# Fitting an antibody to a DUF3168 protein

The target is a DUF3168 domain-containing protein from Massilia, or possibly one domain of it. The site lies on its N-terminal helix, the loop and strand that follow, and a loop from further along the chain.

Target sequence: MSTLIIRALLAGAADLGVPDSQILSGAPQATPAALPALYVAELDCVPEPGAGTRGDAALVTARVQVTAVSTGYDQTKTLLASVRRACNLQSGRIAGLDVVSVVREQTGPDVTDDAGAFRQSLDFGVTYYEAD

Starting antibody Fv: VH: QVQLVQSGAEVKKPGESVKVSCKASGYTDTDYFIHWVRQAPGQGLEWMGWIVIYFGLTQYNEKFKGRVTITADKSTSTAYMELSSLRSEDTAVYYCARGLGSLQYWGQGTTVTVSS VL: DIQMTQSPSSLSASVGDRVTITCKASQNINSRLAWYQQKPGKAPKLLISSASNLQSGVPSRFSGSGSGTDFTLTISSLQPEDFATYFCQQHSGDTLTFGQGTKVEIK

Here is the predicted structure of the unmutated complex.
């Protein structure tokens, strides 16, 4: 569910320059046919200690990684800056879920893959009520 | 490649219910919204609601006041829209569509005719 | 509910004309707006997401602009295949709302 929250935020970002069809789920394994692209993966998800429930939903924090893949180094940096602006410090009703916070965490290293595409990731802590 | 295949045309009488299916294929993930949108003859598009198939999370257009129920069968990647207490003004083409907010992929549409 | 008002309801144009369609939201939707093309008997086709993001495979003569409440779809040089009905759609918050449509007809 956490990847829905991040992908919904990205889909509303005008300065991103990435069509919704190129905002993908999971970790990138091969260079996608259409660039630039964003991959959104959940790295982990844990319950918040001492938090109660809200109906059938439990408060959880997920670590979500967004990986930008593009043909240019500067384009990759521009994409991640737009990803940060779209997602960081967001809260409220997102993707039909009650989101307490989305907080930027670490930025991954610069990477060039075997096809010559530039890649870099940005992580977010996503705290929200997850239904069973 | 994403494909959405809908069930065939329906002819119904006022007061009956209709259930339209939308089978999704060609995708790799559980986290897309399946939307239901209808279009009466010569009219615009009207959003009815959405579901996330694998989580059962739903949202509805309040206009339908509980007449619409959207469900899913996770094992077949199929969404369903059921509209009850049908009226003649419910005659329309019913589409399913997939997207995060903008609707990238559309089914072929299902014509539902409500006549006495 | 967020209402979406398109202008004009219809227009007549010739091949090669510049066509402009506007869409106005009843409240701020930031850039959470999409544009669709629909031909008779077919499902709508997504042209533009997020107010200005051109979809893959859509000709570059299509462009979108605006944010907040006022949005524009422009066809820079109308082609024969562009005669269709165009819809805007917002996705701010939990629900979706379509504009009433704009029919682009051959003059």
């Amino acid at each position: 569910m956490s990847t829905l929250i991040i992908r919904a935020l990205l889909a509303g970002a005008a300065d991103l320059g990435v069509p919704d069809s190129q905002i993908l789920s999971g970790a990138p394994q091969a260079t996608p046919a259409a660039l630039p692209a964003l991959y959104v993966a959940e790295l982990d998800c844990v319950p918040e200690p001492g938090a109660g429930t809200r109906g059938d939903a439990a408060l959880v924090t997920a670590r979500v990684q967004v990986t930008a893949v593009s043909t240019g180094y500067d384009q990759t940096k521009t994409l991640l800056a737009s990803v940060r602006r779209a997602c960081n410090l967001q809260s409220g009703r997102i993707a039909g879920l009650d989101v307490v916070s989305v907080v930027r965490e670490q930025t991954g290293p610069d990477v060039t893959d075997d096809a010559g595409a530039f890649r870099q990731s940005l992580d977010f802590g996503v705290t929200y009520y997850e239904a069973d | 490649q994403v494909q959405l295949v809908q069930s065939g045309a329906e002819v119904k009488k006022p007061g009956e219910s209709v259930k339209v299916s939308c089978k999704a294929s060609g995708y790799t993930d559980t986290d897309y919204f399946i939307h239901w949108v209808r279009q009466a003859p010569g009219q615009g598009l009207e959003w009815m609601g959405w579901i996330v198939i694998y989580f059962g999370l739903t949202q509805y257009n309040e206009k339908f006041k509980g007449r619409v129920t959207i469900t899913a069968d996770k094992s077949t990647s199929t969404a369903y829209m059921e509209l009850s207490s049908l009226r003649s003004e419910d005659t329309a083409v019913y589409y399913c569509a997939r997207g995060l907010g903008s609707l990238q992929y559309w089914g072929q549409g299902t014509t539902v005719t409500v006549s006495s | 509910d967020i209402q979406m008002t398109q202008s004009p309801s219809s227009l007549s144009a010739s091949v090669g004309d510049r066509v402009t369609i506007t869409c106005k939201a009843s409240q701020n939707i930031n850039s959470r707006l999409a544009w669709y093309q629909q031909k008779p008997g077919k499902a709508p086709k997504l042209l533009i997401s997020s107010a200005s993001n051109l979809q893959s495979g859509v000709p570059s003569r299509f462009s979108g602009s605006g944010s907040g409440t006022d949005f524009t779809l422009t066809i820079s040089s109308l082609q024969p295949e562009d005669f269709a009905t165009y819809f805007c759609q917002q996705h701010s918050g939990d629900t979706l709302t379509f504009g009433q449509g704009t029919k682009v007809e051959i003059k």

Antibody residues carry H: for the heavy chain or L: for the light, numbered sequentially along each chain, while target residues have no prefix. Every structure and outcome here comes from prediction, not from measurement. Each variant is built on and compared with the template, the best design so far.

## 1. H:F33→I

H:F33, in CDR-H1, rests against target L4 and A95. With isoleucine there, the variant underperforms badly in silico. No reliable pose emerges, so contacts cannot explain the loss, though a side chain that branches next to the backbone may fit poorly.

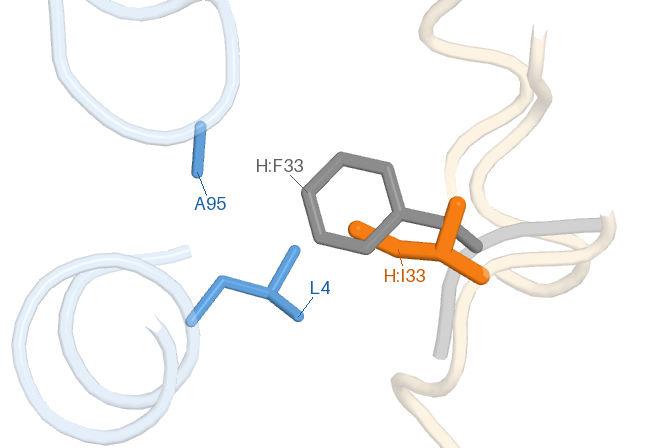
H:F33→I beside L4 and A95, with the old side chain gray, the new one orange and target residues blue. Each close-up shows one of several predicted models, with close polar atoms joined by dashes; the text counts only contacts that most of the models share.

## 2. H:S102→K + L:R32→V

H:S102, in CDR-H3, hydrogen-bonds to D20, while L:R32, in CDR-L1, bonds to the A8 backbone and lies against G12. The pair underperforms by a wide margin, leaving the antibody's placement uncertain. Valine cannot supply arginine's hydrogen bond and lysine may be too long, so either could be responsible.

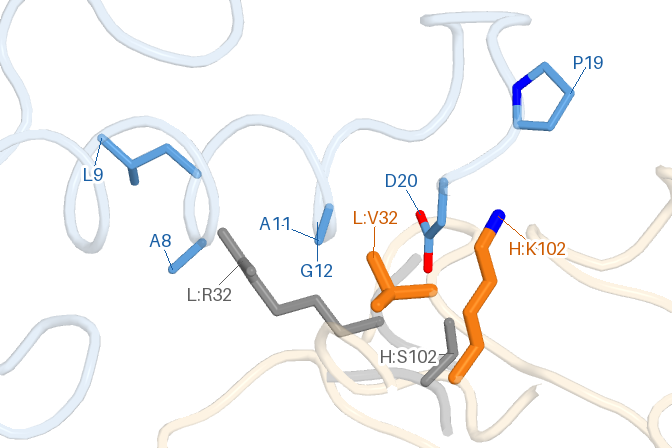
H:S102→K + L:R32→V with target A8, G12 and D20.

## 3. H:F55→Y

In CDR-H2, H:F55 leans on M1. Tyrosine outperforms it in silico and enters the template. The ring keeps its contact and gains a hydrogen bond to the M1 backbone. That use of the added hydroxyl probably outweighs the packing lost elsewhere between H:Q104 and S21.

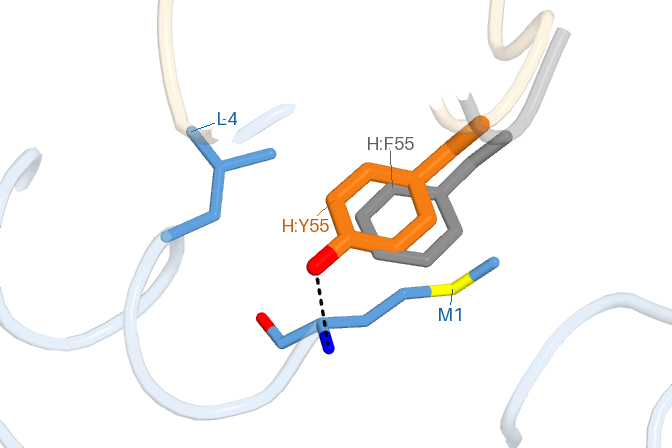
H:F55→Y beside target M1 and L4.

## 4. L:D94→G

L:D94, in CDR-L3, forms a salt bridge with R93 and sits against both it and G96. The glycine variant underperforms. It only grazes G96, and the bond from L:R32 to A8 disappears, although H:L100 gains contact with D20. Losing the charge pair is the likeliest cost.

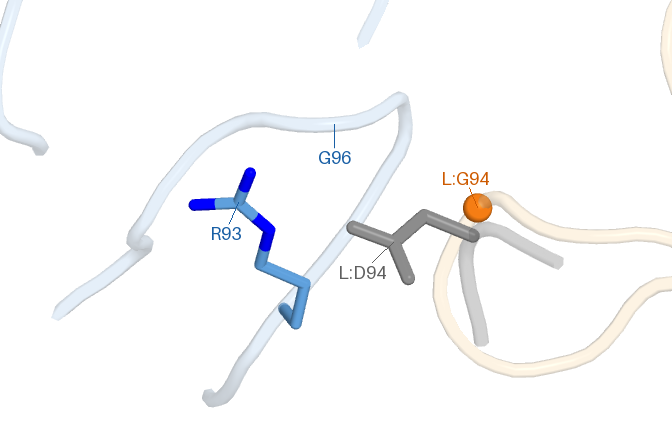
L:D94→G beside target R93 and G96.

## 5. L:S31→T + L:S50→E

L:S31, in CDR-L1, touches A14, and L:S50, in CDR-L2, hydrogen-bonds to the A11 backbone. This variant heavily underperforms and yields no dependable pose. Glutamate may be too large, and it cannot donate a hydrogen bond as serine does, but its effect is not separated from threonine's.

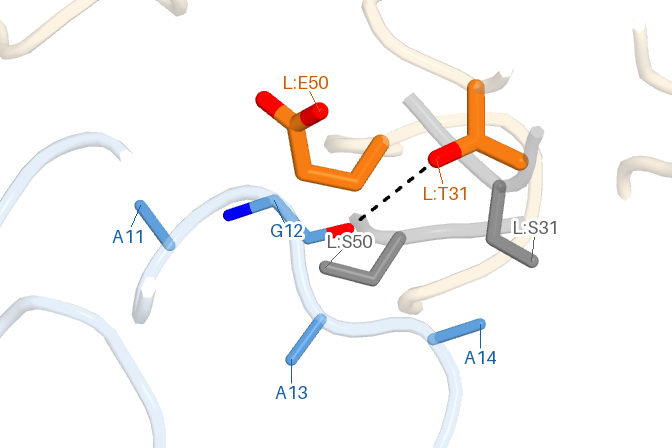
L:S31→T + L:S50→E along target A11 to A14.

## 6. H:F33→P

Proline replaces the ring that meets L4 and A95. The result is roughly a tie in silico, and the template keeps phenylalanine. Proline only brushes L4, but neighboring H:Y32 now contacts R7 and bonds to the I23 backbone, which may compensate.

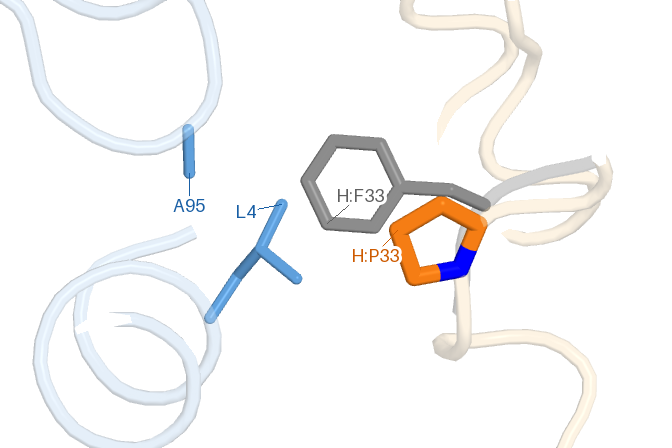
H:F33→P beside target L4 and A95.

## 7. H:D29→F + L:S31→N

In the template, H:D29 of CDR-H1 makes a salt bridge with R7 and a hydrogen bond with S25, while L:S31 meets A14. Together the substitutions underperform severely, with no trustworthy pose to inspect. Phenylalanine can make neither polar interaction, a plausible cost, though asparagine may contribute too.

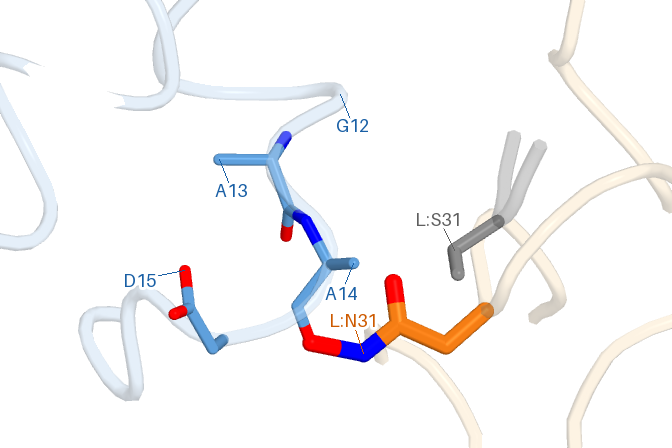
L:S31→N beside target G12 to D15.

## 8. H:Q104→E

H:Q104, in CDR-H3, now scarcely reaches S21. Glutamate outperforms it in silico and is carried forward. It hydrogen-bonds to the S21 backbone, while H:Y32 bonds to the D20 backbone and H:L100 settles against D20. A closer fit to this loop seems to outweigh bringing another acid near D20.

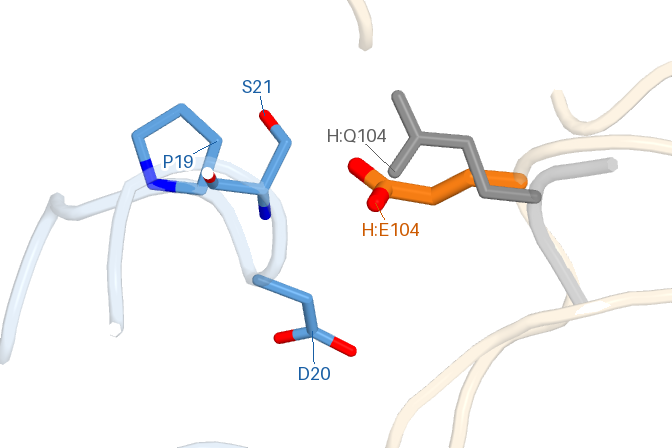
H:Q104→E beside target P19, D20 and S21.

## 9. H:F33→M + H:Y105→N

H:F33 contacts L4 and A95, whereas H:Y105, in CDR-H3, just skims S21. The combination underperforms the template. Methionine hardly meets L4, and asparagine finds no lasting partner. H:D31 gains contacts with T3 and L4, but H:Y32 loses D20, and H:L100 loses D20 and I23. That loosening may explain the result, though neither substitution is tested alone.

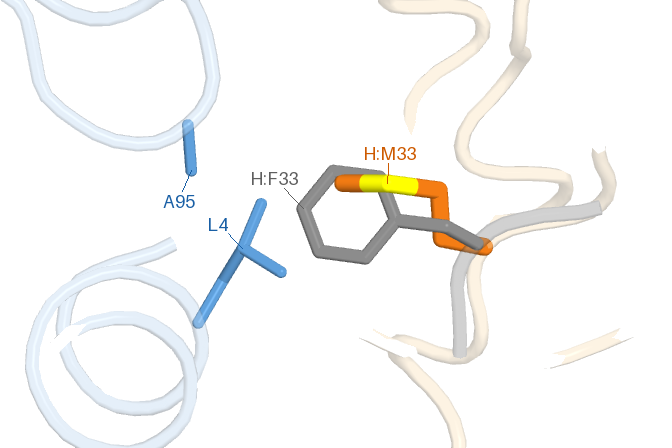
H:F33→M beside target L4 and A95.

## 10. H:L100→V

H:L100, in CDR-H3, spans R7, A11, D20 and I23. The valine variant outperforms in silico and becomes the template. Valine nestles against R7 and A8, L:H91 reaches A11, and H:D31 bonds to T3, although H:Y32 loses its bond to D20. The shorter side chain may let the helix sit closer.

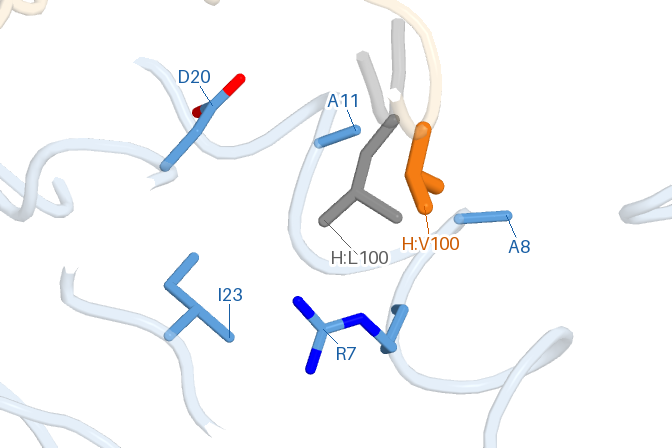
H:L100→V among target R7, A8, A11, D20 and I23.

## 11. L:R32→W

L:R32 bonds to the A8 backbone and covers G12. Tryptophan underperforms here. It keeps the G12 contact without the hydrogen bond, and H:Y55 loses touch with L4, while L:N53 gains a bond to the V18 backbone. Arginine's flexible reach probably serves the helix backbone better than a rigid ring does.

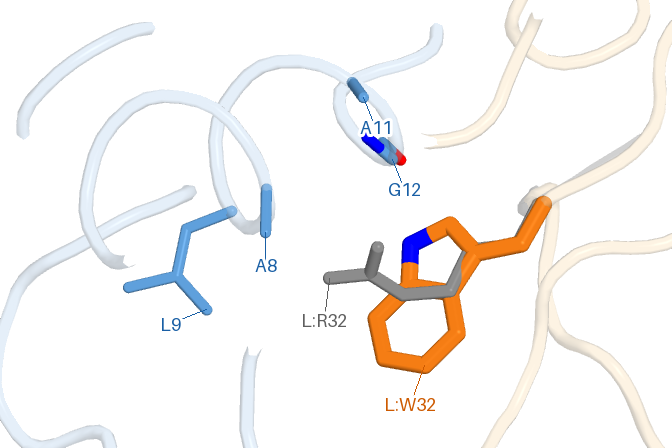
L:R32→W beside target A8, L9, A11 and G12.

## 12. L:S50→W + L:N53→L

Both CDR-L2 residues hydrogen-bond to target backbone, L:S50 at A11 and L:N53 at A13 and G17. In silico, the variant greatly underperforms. No convincing pose is found, but larger, greasier side chains would plausibly crowd the loop and forfeit those bonds.

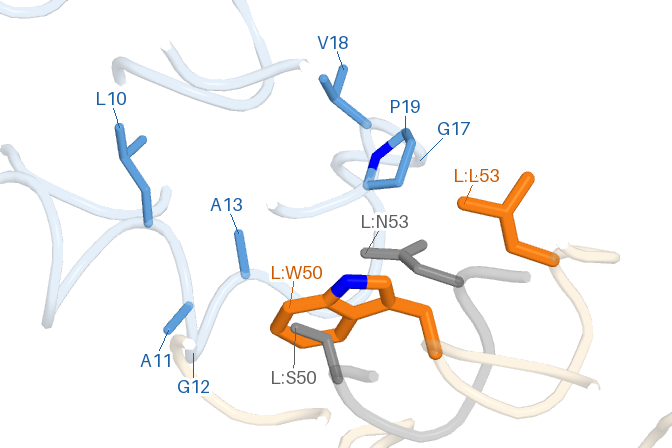
L:S50→W + L:N53→L with target A11, A13, G17 and V18.

## 13. H:E104→N + L:S31→Y

H:E104 hydrogen-bonds to S21 but holds its negative charge close to D20, and L:S31 lightly touches G12 and A14. This pair outperforms the template and is kept. Asparagine lies against D20 and tyrosine against A14, while L:S50 and L:N53 add backbone bonds to A13 and V18, respectively. Less repulsion, better packing or both could account for the gain.

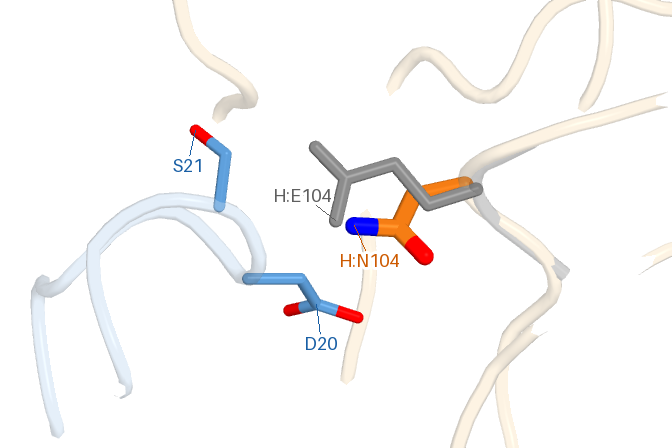
H:E104→N beside target D20 and S21.

## 14. L:S50→L

L:S50 now bonds to the backbone of both A11 and A13. Leucine underperforms it by a large margin. The new side chain presses against G12, A13 and A14, the pose moves, and H:Y32 loses its hold on R7. This lone substitution suggests that hydrophobic contact cannot stand in for serine's small size and hydroxyl.

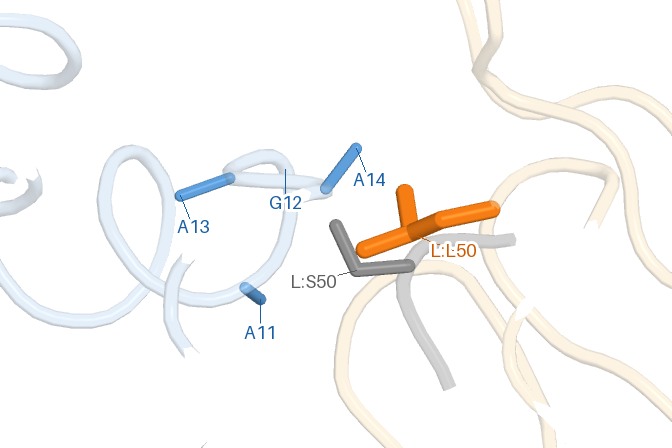
L:S50→L along target A11 to A14.

## 15. H:N104→D + L:Y31→R

H:N104 rests on D20 and L:Y31 on A14. The variant underperforms in silico. Aspartate makes only faint contact with D20 and S21, while arginine touches A14 and bonds to its backbone. H:S102 and L:S49 gain bonds to D20, but H:D31 loses its salt bridge with R7. Repulsion from D20 may contribute, although the longer glutamate is tolerated in variant 8 and arginine's share is unknown.

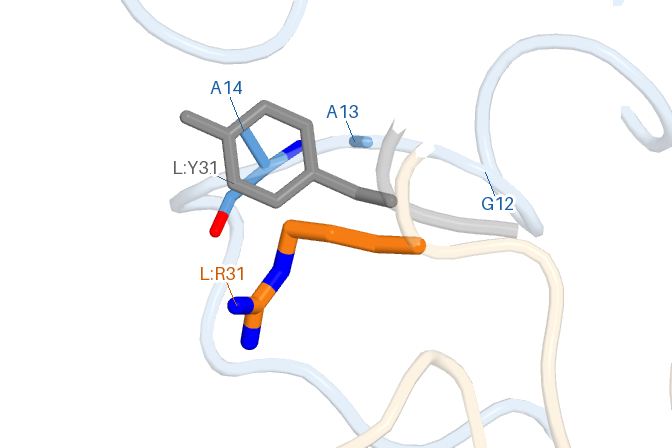
L:Y31→R beside target G12, A13 and A14.

## The resulting design

Variant 13 is the best overall and far outperforms the starting antibody in silico. It carries H:F55→Y + H:L100→V + H:Q104→N + L:S31→Y.

Final sequence: VH: QVQLVQSGAEVKKPGESVKVSCKASGYTDTDYFIHWVRQAPGQGLEWMGWIVIYYGLTQYNEKFKGRVTITADKSTSTAYMELSSLRSEDTAVYYCARGVGSLNYWGQGTTVTVSS VL: DIQMTQSPSSLSASVGDRVTITCKASQNINYRLAWYQQKPGKAPKLLISSASNLQSGVPSRFSGSGSGTDFTLTISSLQPEDFATYFCQQHSGDTLTFGQGTKVEIK

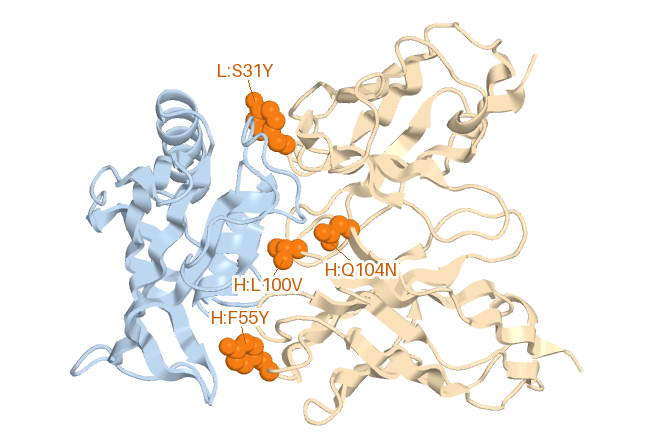
The final complex, with the target pale blue, the antibody pale orange and side chains that differ from the start as orange spheres.

## What this target wants

The predictions favor side chains that hydrogen-bond to the target's backbone: serine at L:50, arginine at L:32 and tyrosine at H:55. They also favor an acid at L:94 facing R93, and compact valine at H:100 against the helix. H:D31 and L:N53 supply further modelled polar contacts, though neither is tested alone. Neutral asparagine at H:104 and tyrosine at L:31 are favored as a pair.

At H:33, phenylalanine and proline fare alike, while isoleucine is strongly disfavored. Otherwise, the changes to avoid in these predictions are adding bulk at L:50, removing the charge at L:94, and trading a backbone hydrogen bond for hydrophobic contact.